Editing a nanobody against a plasmid stabilization protein

The target was a plasmid stabilization protein from Asticcacaulis.

Target sequence: MMVFITRQALADLEDIADFIAQDSPVQAVRFALELKGFCLGLGDRPRGYAQIEGLGEFRRAPYGNYSVFYRLAGADLRISRILHSARLVNADILTD

Starting nanobody, numbered sequentially along the chain: QVQLVESGGGLVQAGGSLRLSCAASRRLDDFYAMAWFRQAPGKEREFVAKIRNLFGTETYGDSVKGRFTISRDKGKNTVYLQMDSLKPEDTAVYYCAATERRRTGTGASDFDYWGQGTQVTVSS

Backbone model:
Amino acid sequence: MMVFITRQALADLEDIADFIAQDSPVQAVRFALELKGFCLGLGDRPRGYAQIEGLGEFRRAPYGNYSVFYRLAGADLRISRILHSARLVNADILTD
Amino acid sequence: QVQLVESGGGLVQAGGSLRLSCAASRRLDDFYAMAWFRQAPGKEREFVAKIRNLFGTETYGDSVKGRFTISRDKGKNTVYLQMDSLKPEDTAVYYCAATERRRTGTGASDFDYWGQGTQVTVSS
Repeated sequence: MMVFITRQALADLEDIADFIAQDSPVQAVRFALELKGFCLGLGDRPRGYAQIEGLGEFRRAPYGNYSVFYRLAGADLRISRILHSARLVNADILTD
Repeated sequence: QVQLVESGGGLVQAGGSLRLSCAASRRLDDFYAMAWFRQAPGKEREFVAKIRNLFGTETYGDSVKGRFTISRDKGKNTVYLQMDSLKPEDTAVYYCAATERRRTGTGASDFDYWGQGTQVTVSS
């Protein structure tokens, strides 16, 4: 499946890199690029992660301390958000 | 020493378009972020748009969202501001700014380097 990373998800990736860069600028870039690669790789197994109960079509793929939220939209896999796994998630934060 | 040189300003009628350029003397990859600010007479400098280096993430001020687009060409060490649907309220001196430090804000104090500005005048 073709993977589309939304503007908000790209901003989430930049925020994650910014957070890690406080301690290690080199690790920030490495981790952010690896996480982006993980998102792009979800297209190989689009249904590899279960739908989230109560959150419609959204699915959650864990990567380290982060969760990649995505949905299947026709021929595309759309990355909606990339959030720290401890963060509270509802439909409002995932839509857009 | 970092040099930022704005160009592309001028006089344009309301509803028109204009594209500003900011040429940097260093590689854009040397900066964490680059931004455009503007200052109208008698007003404080206002944030217009920011682009973050790693993934090209854009942030816009509320007054320009949907009308202005920030972009970059790393090969030319240049950041652009495409301004569409211009209004007389957009009349200002436009400044290019950059920071090498990780700063997540959109205030003028978050930016270390500044150009001299280019005038944009939008007539009714």

All structures and binding outcomes here were computed, and none has been measured.

The first candidate made Tyr32→Pro, Gly56→Pro and Arg102→Lys in the binder. The predicted call: much worse. Tyr32 in CDR1 and Arg102 in CDR3 had hydrogen-bonded to the target's Asp18, while Gly56 in CDR2 had grazed its Glu14. Afterwards the binder could not be placed reliably. Proline donates no hydrogen bond and restricts the backbone, which may have distorted the loops. The start remained the working design.

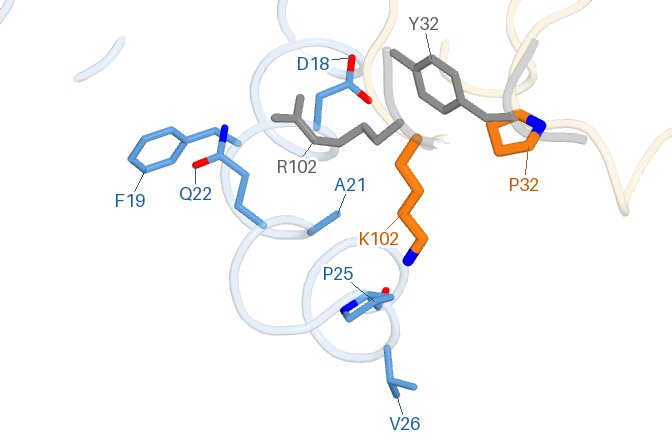
Arg102→Lys and Tyr32→Pro overlaid on the earlier pose near target Asp18 and Gln22, with old side chains gray, new ones orange and target residues blue. Throughout, dashed lines are the polar contacts of just the one model drawn; the description keeps to bonds found in a majority of the models.

Next came Arg52→Lys, Leu54→Lys and Phe55→Val, all in CDR2. From what the model said, they likely diminished binding greatly. Arg52 had formed salt bridges with target Asp15 and Asp18, Leu54 had rested on target Val29, and Phe55 had nestled among target Leu13, Glu14, Ala32, Leu33 and Lys36. No dependable pose remained. A charge and a shortened side chain probably suited this largely nonpolar patch poorly.

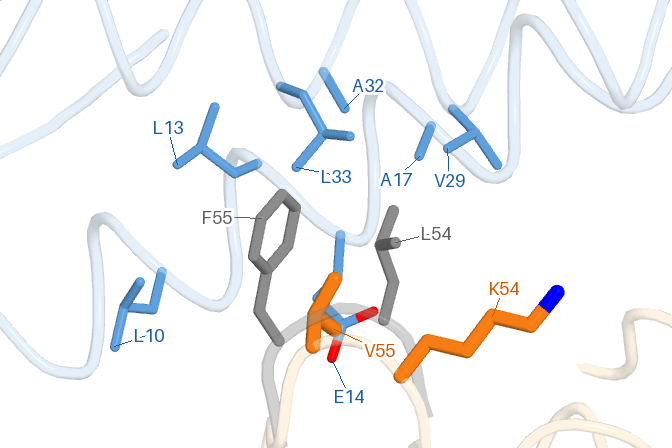
Phe55→Val and Leu54→Lys overlaid on the earlier pose near target Leu13, Val29 and Leu33.

After Arg52→Thr, Leu54→Ile and Arg102→Leu, the predicted interface was plausibly far less stable. Both arginines had engaged the target's Asp18, and the model could not settle on a placement without them. Removing positive charge opposite an acidic surface was a reasonable suspect, though isoleucine might also have fitted target Val29 differently.

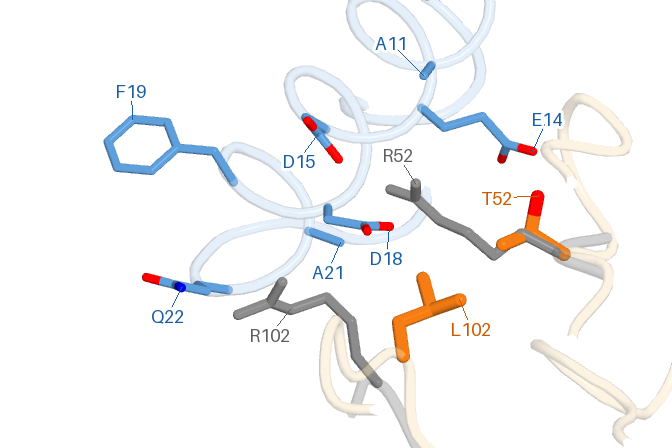
Arg102→Leu and Arg52→Thr overlaid on the earlier pose near target Glu14, Asp15 and Asp18.

Leu54→Ile, Phe55→Ser and Gly56→Met together drew a predicted call of much worse. The binding arrangement became uncertain. Small, polar serine could hardly cover target Leu13 and Leu33 as the ring had, and methionine added bulk beside target Glu14. Either might have accounted for the loss.

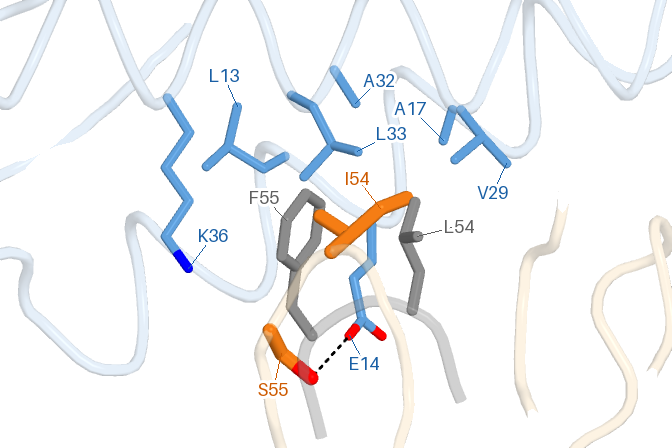
Leu54→Ile and Phe55→Ser near target Leu13, Val29 and Leu33.

According to the model, Arg52→His, Asn53→His and Thr104→Lys likely diminished binding. Asn53 and Thr104 had only brushed target Glu14 and Asp18, respectively, whereas Arg52 had supplied salt bridges. No clear pose emerged. Histidine is shorter than arginine and mostly neutral, so it was probably a poor partner for those carboxylates.

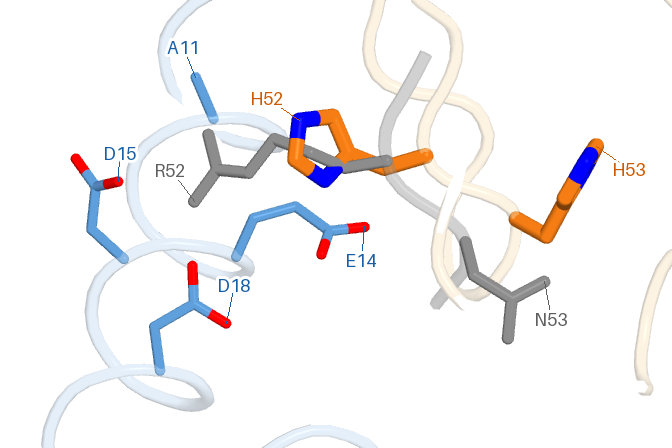
Arg52→His and Asn53→His near target Glu14, Asp15 and Asp18.

With Tyr32→Arg, Arg102→Gly and Thr104→Ala, the modelled interface was plausibly more stable. Arg32 formed a salt bridge with target Asp18, where tyrosine had offered a hydrogen bond. Gly102 gave up the old arginine's hold on target Asp18 and Gln22, and Ala104 made no lasting contact. Binder Leu54 and Arg103 gained backbone hydrogen bonds to target Glu14 and Asp18, respectively, while binder Thr57 lost its bonds to Glu14. Positive charge may have been better placed in CDR1, though no edit was tested alone. This became the working design.

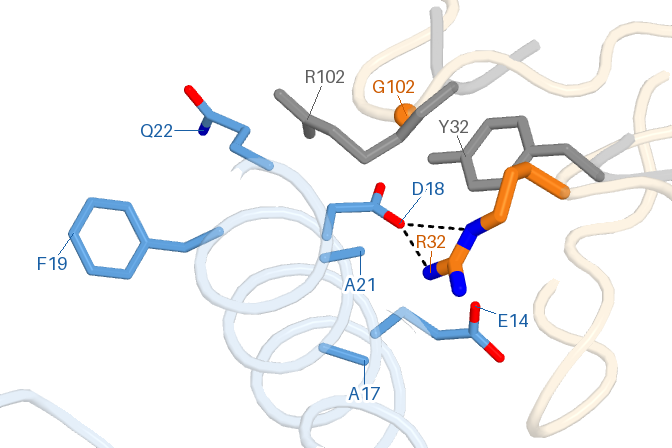
Tyr32→Arg and Arg102→Gly near target Glu14, Asp18 and Gln22.

The next candidate carried Arg32→Tyr, Phe55→Lys and Gly56→Arg. The computed call: much worse, with no trustworthy pose. Restoring tyrosine removed the salt bridge to target Asp18, lysine put a charge where the ring had met target leucines, and arginine replaced a glycine whose backbone now bonded to target Glu14. Extra positive charge evidently did not suffice, even near an acidic surface.

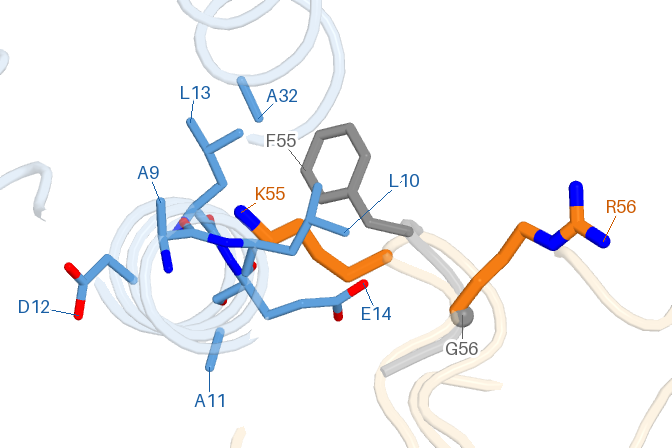
Phe55→Lys and Gly56→Arg overlaid on the earlier pose near target Leu10, Leu13 and Glu14.

Going by the model, Phe31→Leu, Arg101→Gly and Ala108→Pro likely had no real effect on binding. None of these CDR1 and CDR3 positions touched the target steadily before or after, which probably explained their tolerance. Binder Arg103 lost its backbone bond to target Asp18 without evident cost. The edits were not kept.

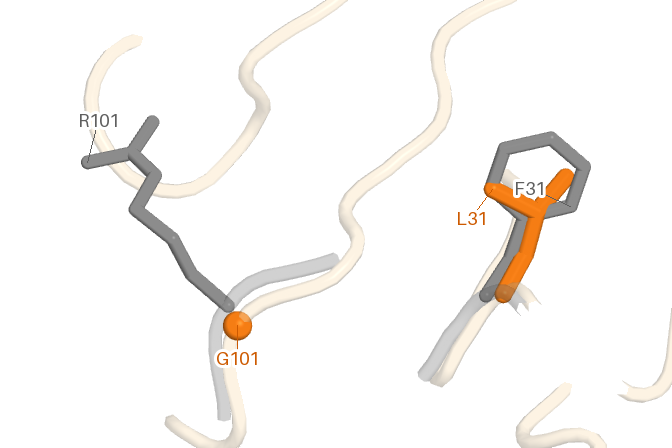
Arg101→Gly and Phe31→Leu, with no target residue close enough to draw.

The interface after Asn53→Phe, Glu100→Val and Phe111→Tyr was predicted to be more stable. Phe53 only skimmed target Glu14, as asparagine had, and the two CDR3 positions stayed out of steady contact. Binder Thr57 regained its hydrogen bonds to Glu14, while binder Arg103 lost its backbone bond to target Asp18. The edited residues' contacts did not explain the gain; a shift in loop shape or the removal of a negative charge might have. All three edits entered the working design.

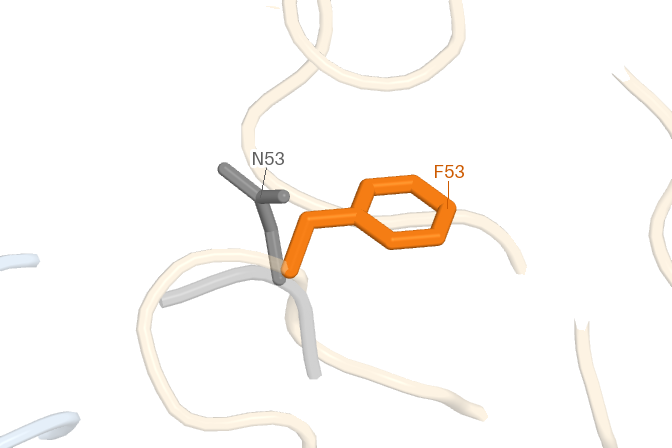
Asn53→Phe, with no target residue near enough to show.

For Arg32→Thr, Phe55→Trp and Gly102→Asp, the predicted call was much worse. The model found no convincing placement. Threonine could not keep the salt bridge to target Asp18, and aspartate brought a like charge near that residue. Tryptophan remained aromatic but may have been too large for the space by target Leu13 and Leu33.

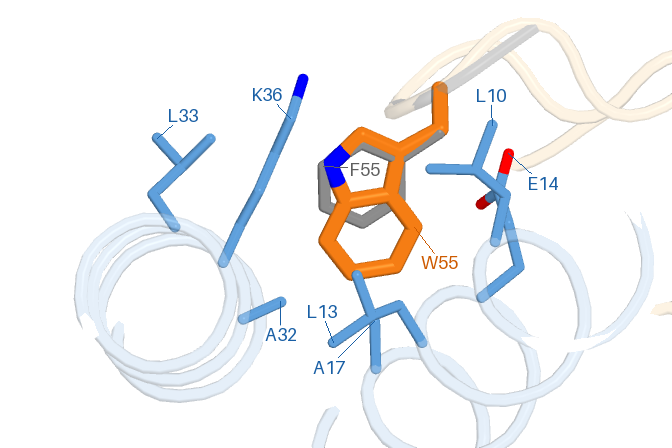
Phe55→Trp overlaid on the earlier pose near target Leu13, Ala32 and Leu33.

From the model's estimate, Arg32→Lys, Phe55→Trp and Gly56→Gln likely weakened binding sharply. The pose was again unresolved, even though lysine preserved the charge facing target Asp18. The larger ring may have crowded its site, or glutamine may have disturbed the backbone bond from binder Gly56 to target Glu14.

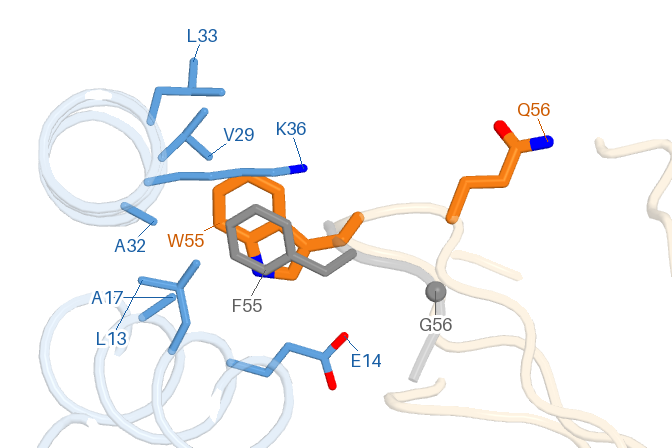
Phe55→Trp and Gly56→Gln near target Leu13, Glu14 and Leu33.

Following Arg52→Ser and Phe55→Trp, the computed interface was plausibly far less stable, and its geometry was uncertain. Serine could not replace the salt bridges to target Asp15 and Asp18. Tryptophan had now appeared in three poor candidates, but always alongside the loss of an interface arginine, so its own effect remained unknown.

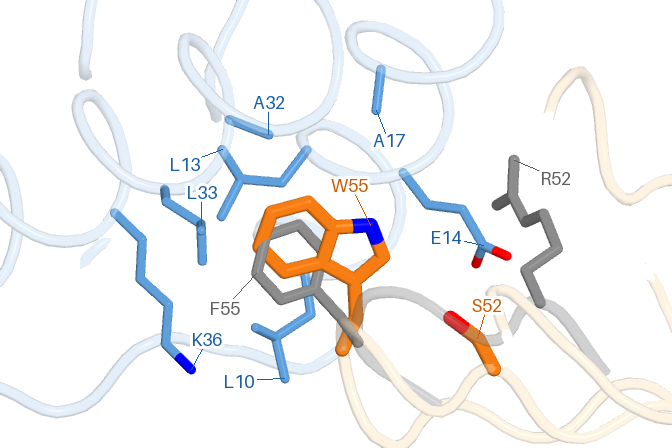
Phe55→Trp and Arg52→Ser with target Leu13, Glu14 and Leu33.

Phe55→His and Gly102→Arg received a predicted call of much worse. No reliable complex emerged. Histidine offered a smaller, more polar ring to the target's leucines. Arginine at 102 had been accommodated in the starting design, but might now have competed with binder Arg32 for room at target Asp18.

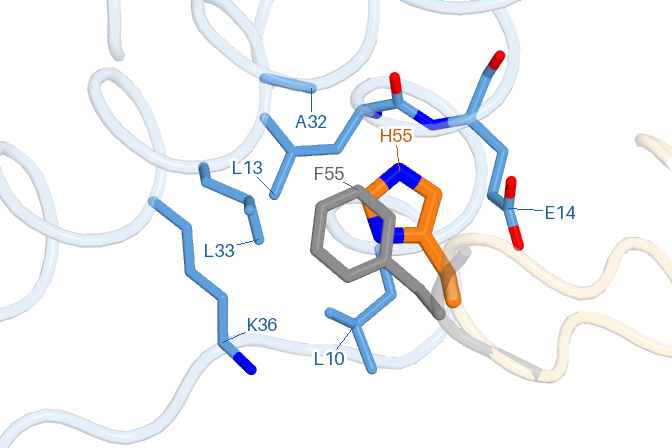
Phe55→His overlaid on the earlier pose near target Leu13, Leu33 and Lys36.

From what the model said, Thr99→Val and Ala108→Pro likely enhanced binding. Neither CDR3 position contacted the target steadily in either form. Elsewhere, binder Arg32 gained a hydrogen bond to the backbone of target Glu14, and the backbone of binder Ala104 bonded to target Asp18, while binder Thr57 lost its backbone bond to Glu14. The edits may have helped indirectly by shaping the loop, although Pro108 had also been part of a neutral candidate. Both joined the working design.

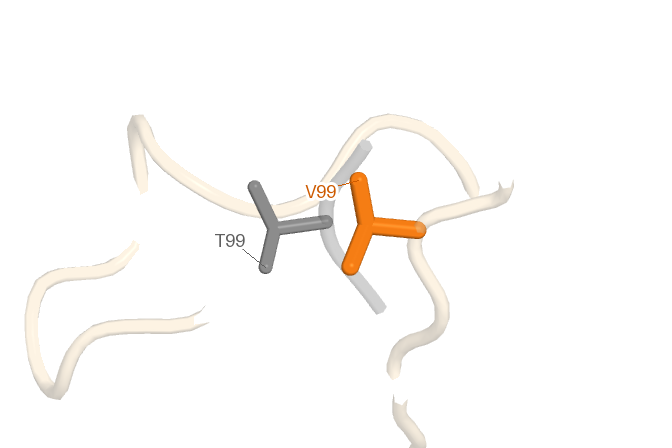
Thr99→Val, with no target residue within drawing distance.

The predicted interface after Gly102→Asp and Arg103→Ser was plausibly much less stable. Gly102 had lightly touched target Asp18, Ala21 and Pro25, whereas Asp102 made no steady contact. Ser103 still lay against target Asp18, as arginine had. However, binder Arg32 lost its salt bridge and hydrogen bond to target Glu14, and binder Ala104 lost its bond to Asp18. Making CDR3 more negative beside an acidic surface probably unsettled the surrounding network.

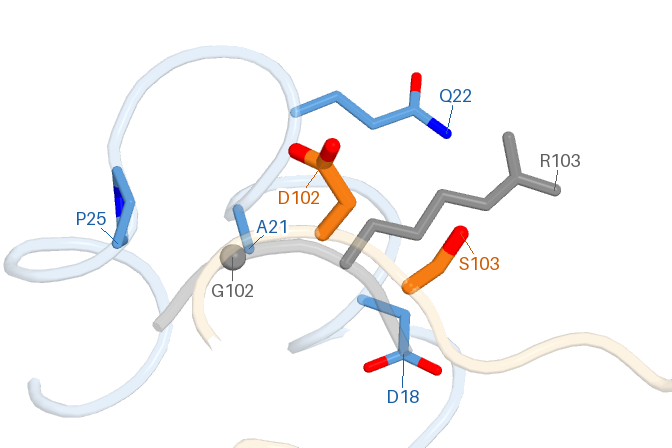
Arg103→Ser and Gly102→Asp near target Asp18, Ala21, Gln22 and Pro25.

Another candidate combined Phe53→Arg, Phe55→Ala and Gly102→Leu. The predicted call: much worse, with the binder's position left in doubt. Phe53 had been peripheral, but alanine removed the ring that had met target Leu10, Leu13 and Leu33, probably leaving that patch uncovered. Leucine also added bulk near target Asp18 and Ala21.

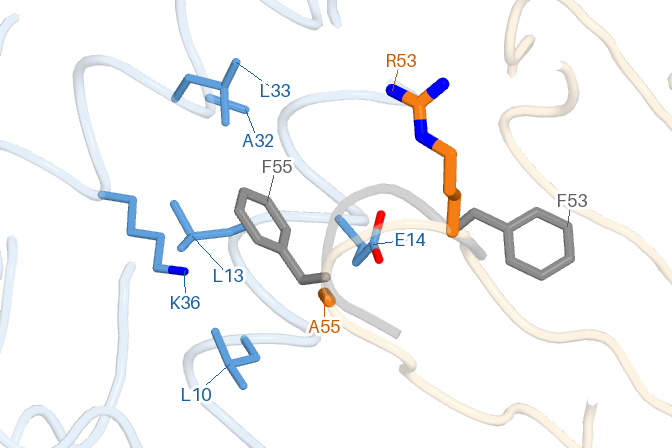
Phe55→Ala and Phe53→Arg overlaid on the earlier pose near target Leu10, Leu13 and Leu33.

The best design overall carried Tyr32→Arg, Asn53→Phe, Thr99→Val, Glu100→Val, Arg102→Gly, Thr104→Ala, Ala108→Pro and Phe111→Tyr. Its predicted binding was far better than that of the start, and its interface was modelled with confidence.

Final sequence: QVQLVESGGGLVQAGGSLRLSCAASRRLDDFRAMAWFRQAPGKEREFVAKIRFLFGTETYGDSVKGRFTISRDKGKNTVYLQMDSLKPEDTAVYYCAAVVRGRAGTGPSDYDYWGQGTQVTVSS

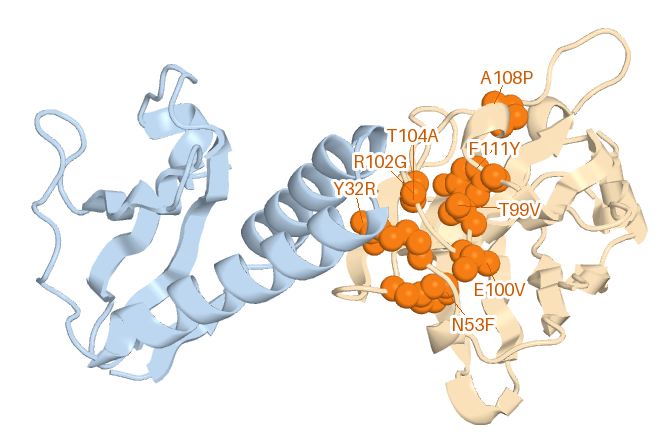
The whole final complex, with the target pale blue, the binder pale orange and side chains that differ from the start as orange spheres.

Taken together, the predictions favored a binder that served two neighboring parts of the target's helical surface. The acidic stretch called for long, positively charged side chains: binder Arg32 paired with target Glu14 and Asp18, and binder Arg52 with Asp15 and Asp18. The nonpolar patch called for hydrophobic ones: binder Phe55 against target Leu10, Leu13, Ala32 and Leu33, and binder Leu54 against Val29 and Leu33. The binder's Phe55 and Gly56 backbones, together with Thr57, held target Glu14 by hydrogen bonds. In CDR3, Arg101 rested on target Pro25, while Arg103 and the Ala104 backbone met Asp18.

The predictions also favored glycine at binder positions 56 and 102, and suggested that edits away from direct contact could help. They argued against replacing Phe55 or Arg52, giving up Arg32, or making CDR3 more negative near the target's Asp18. Because every candidate combined edits, these preferences remained inferences from groups of changes.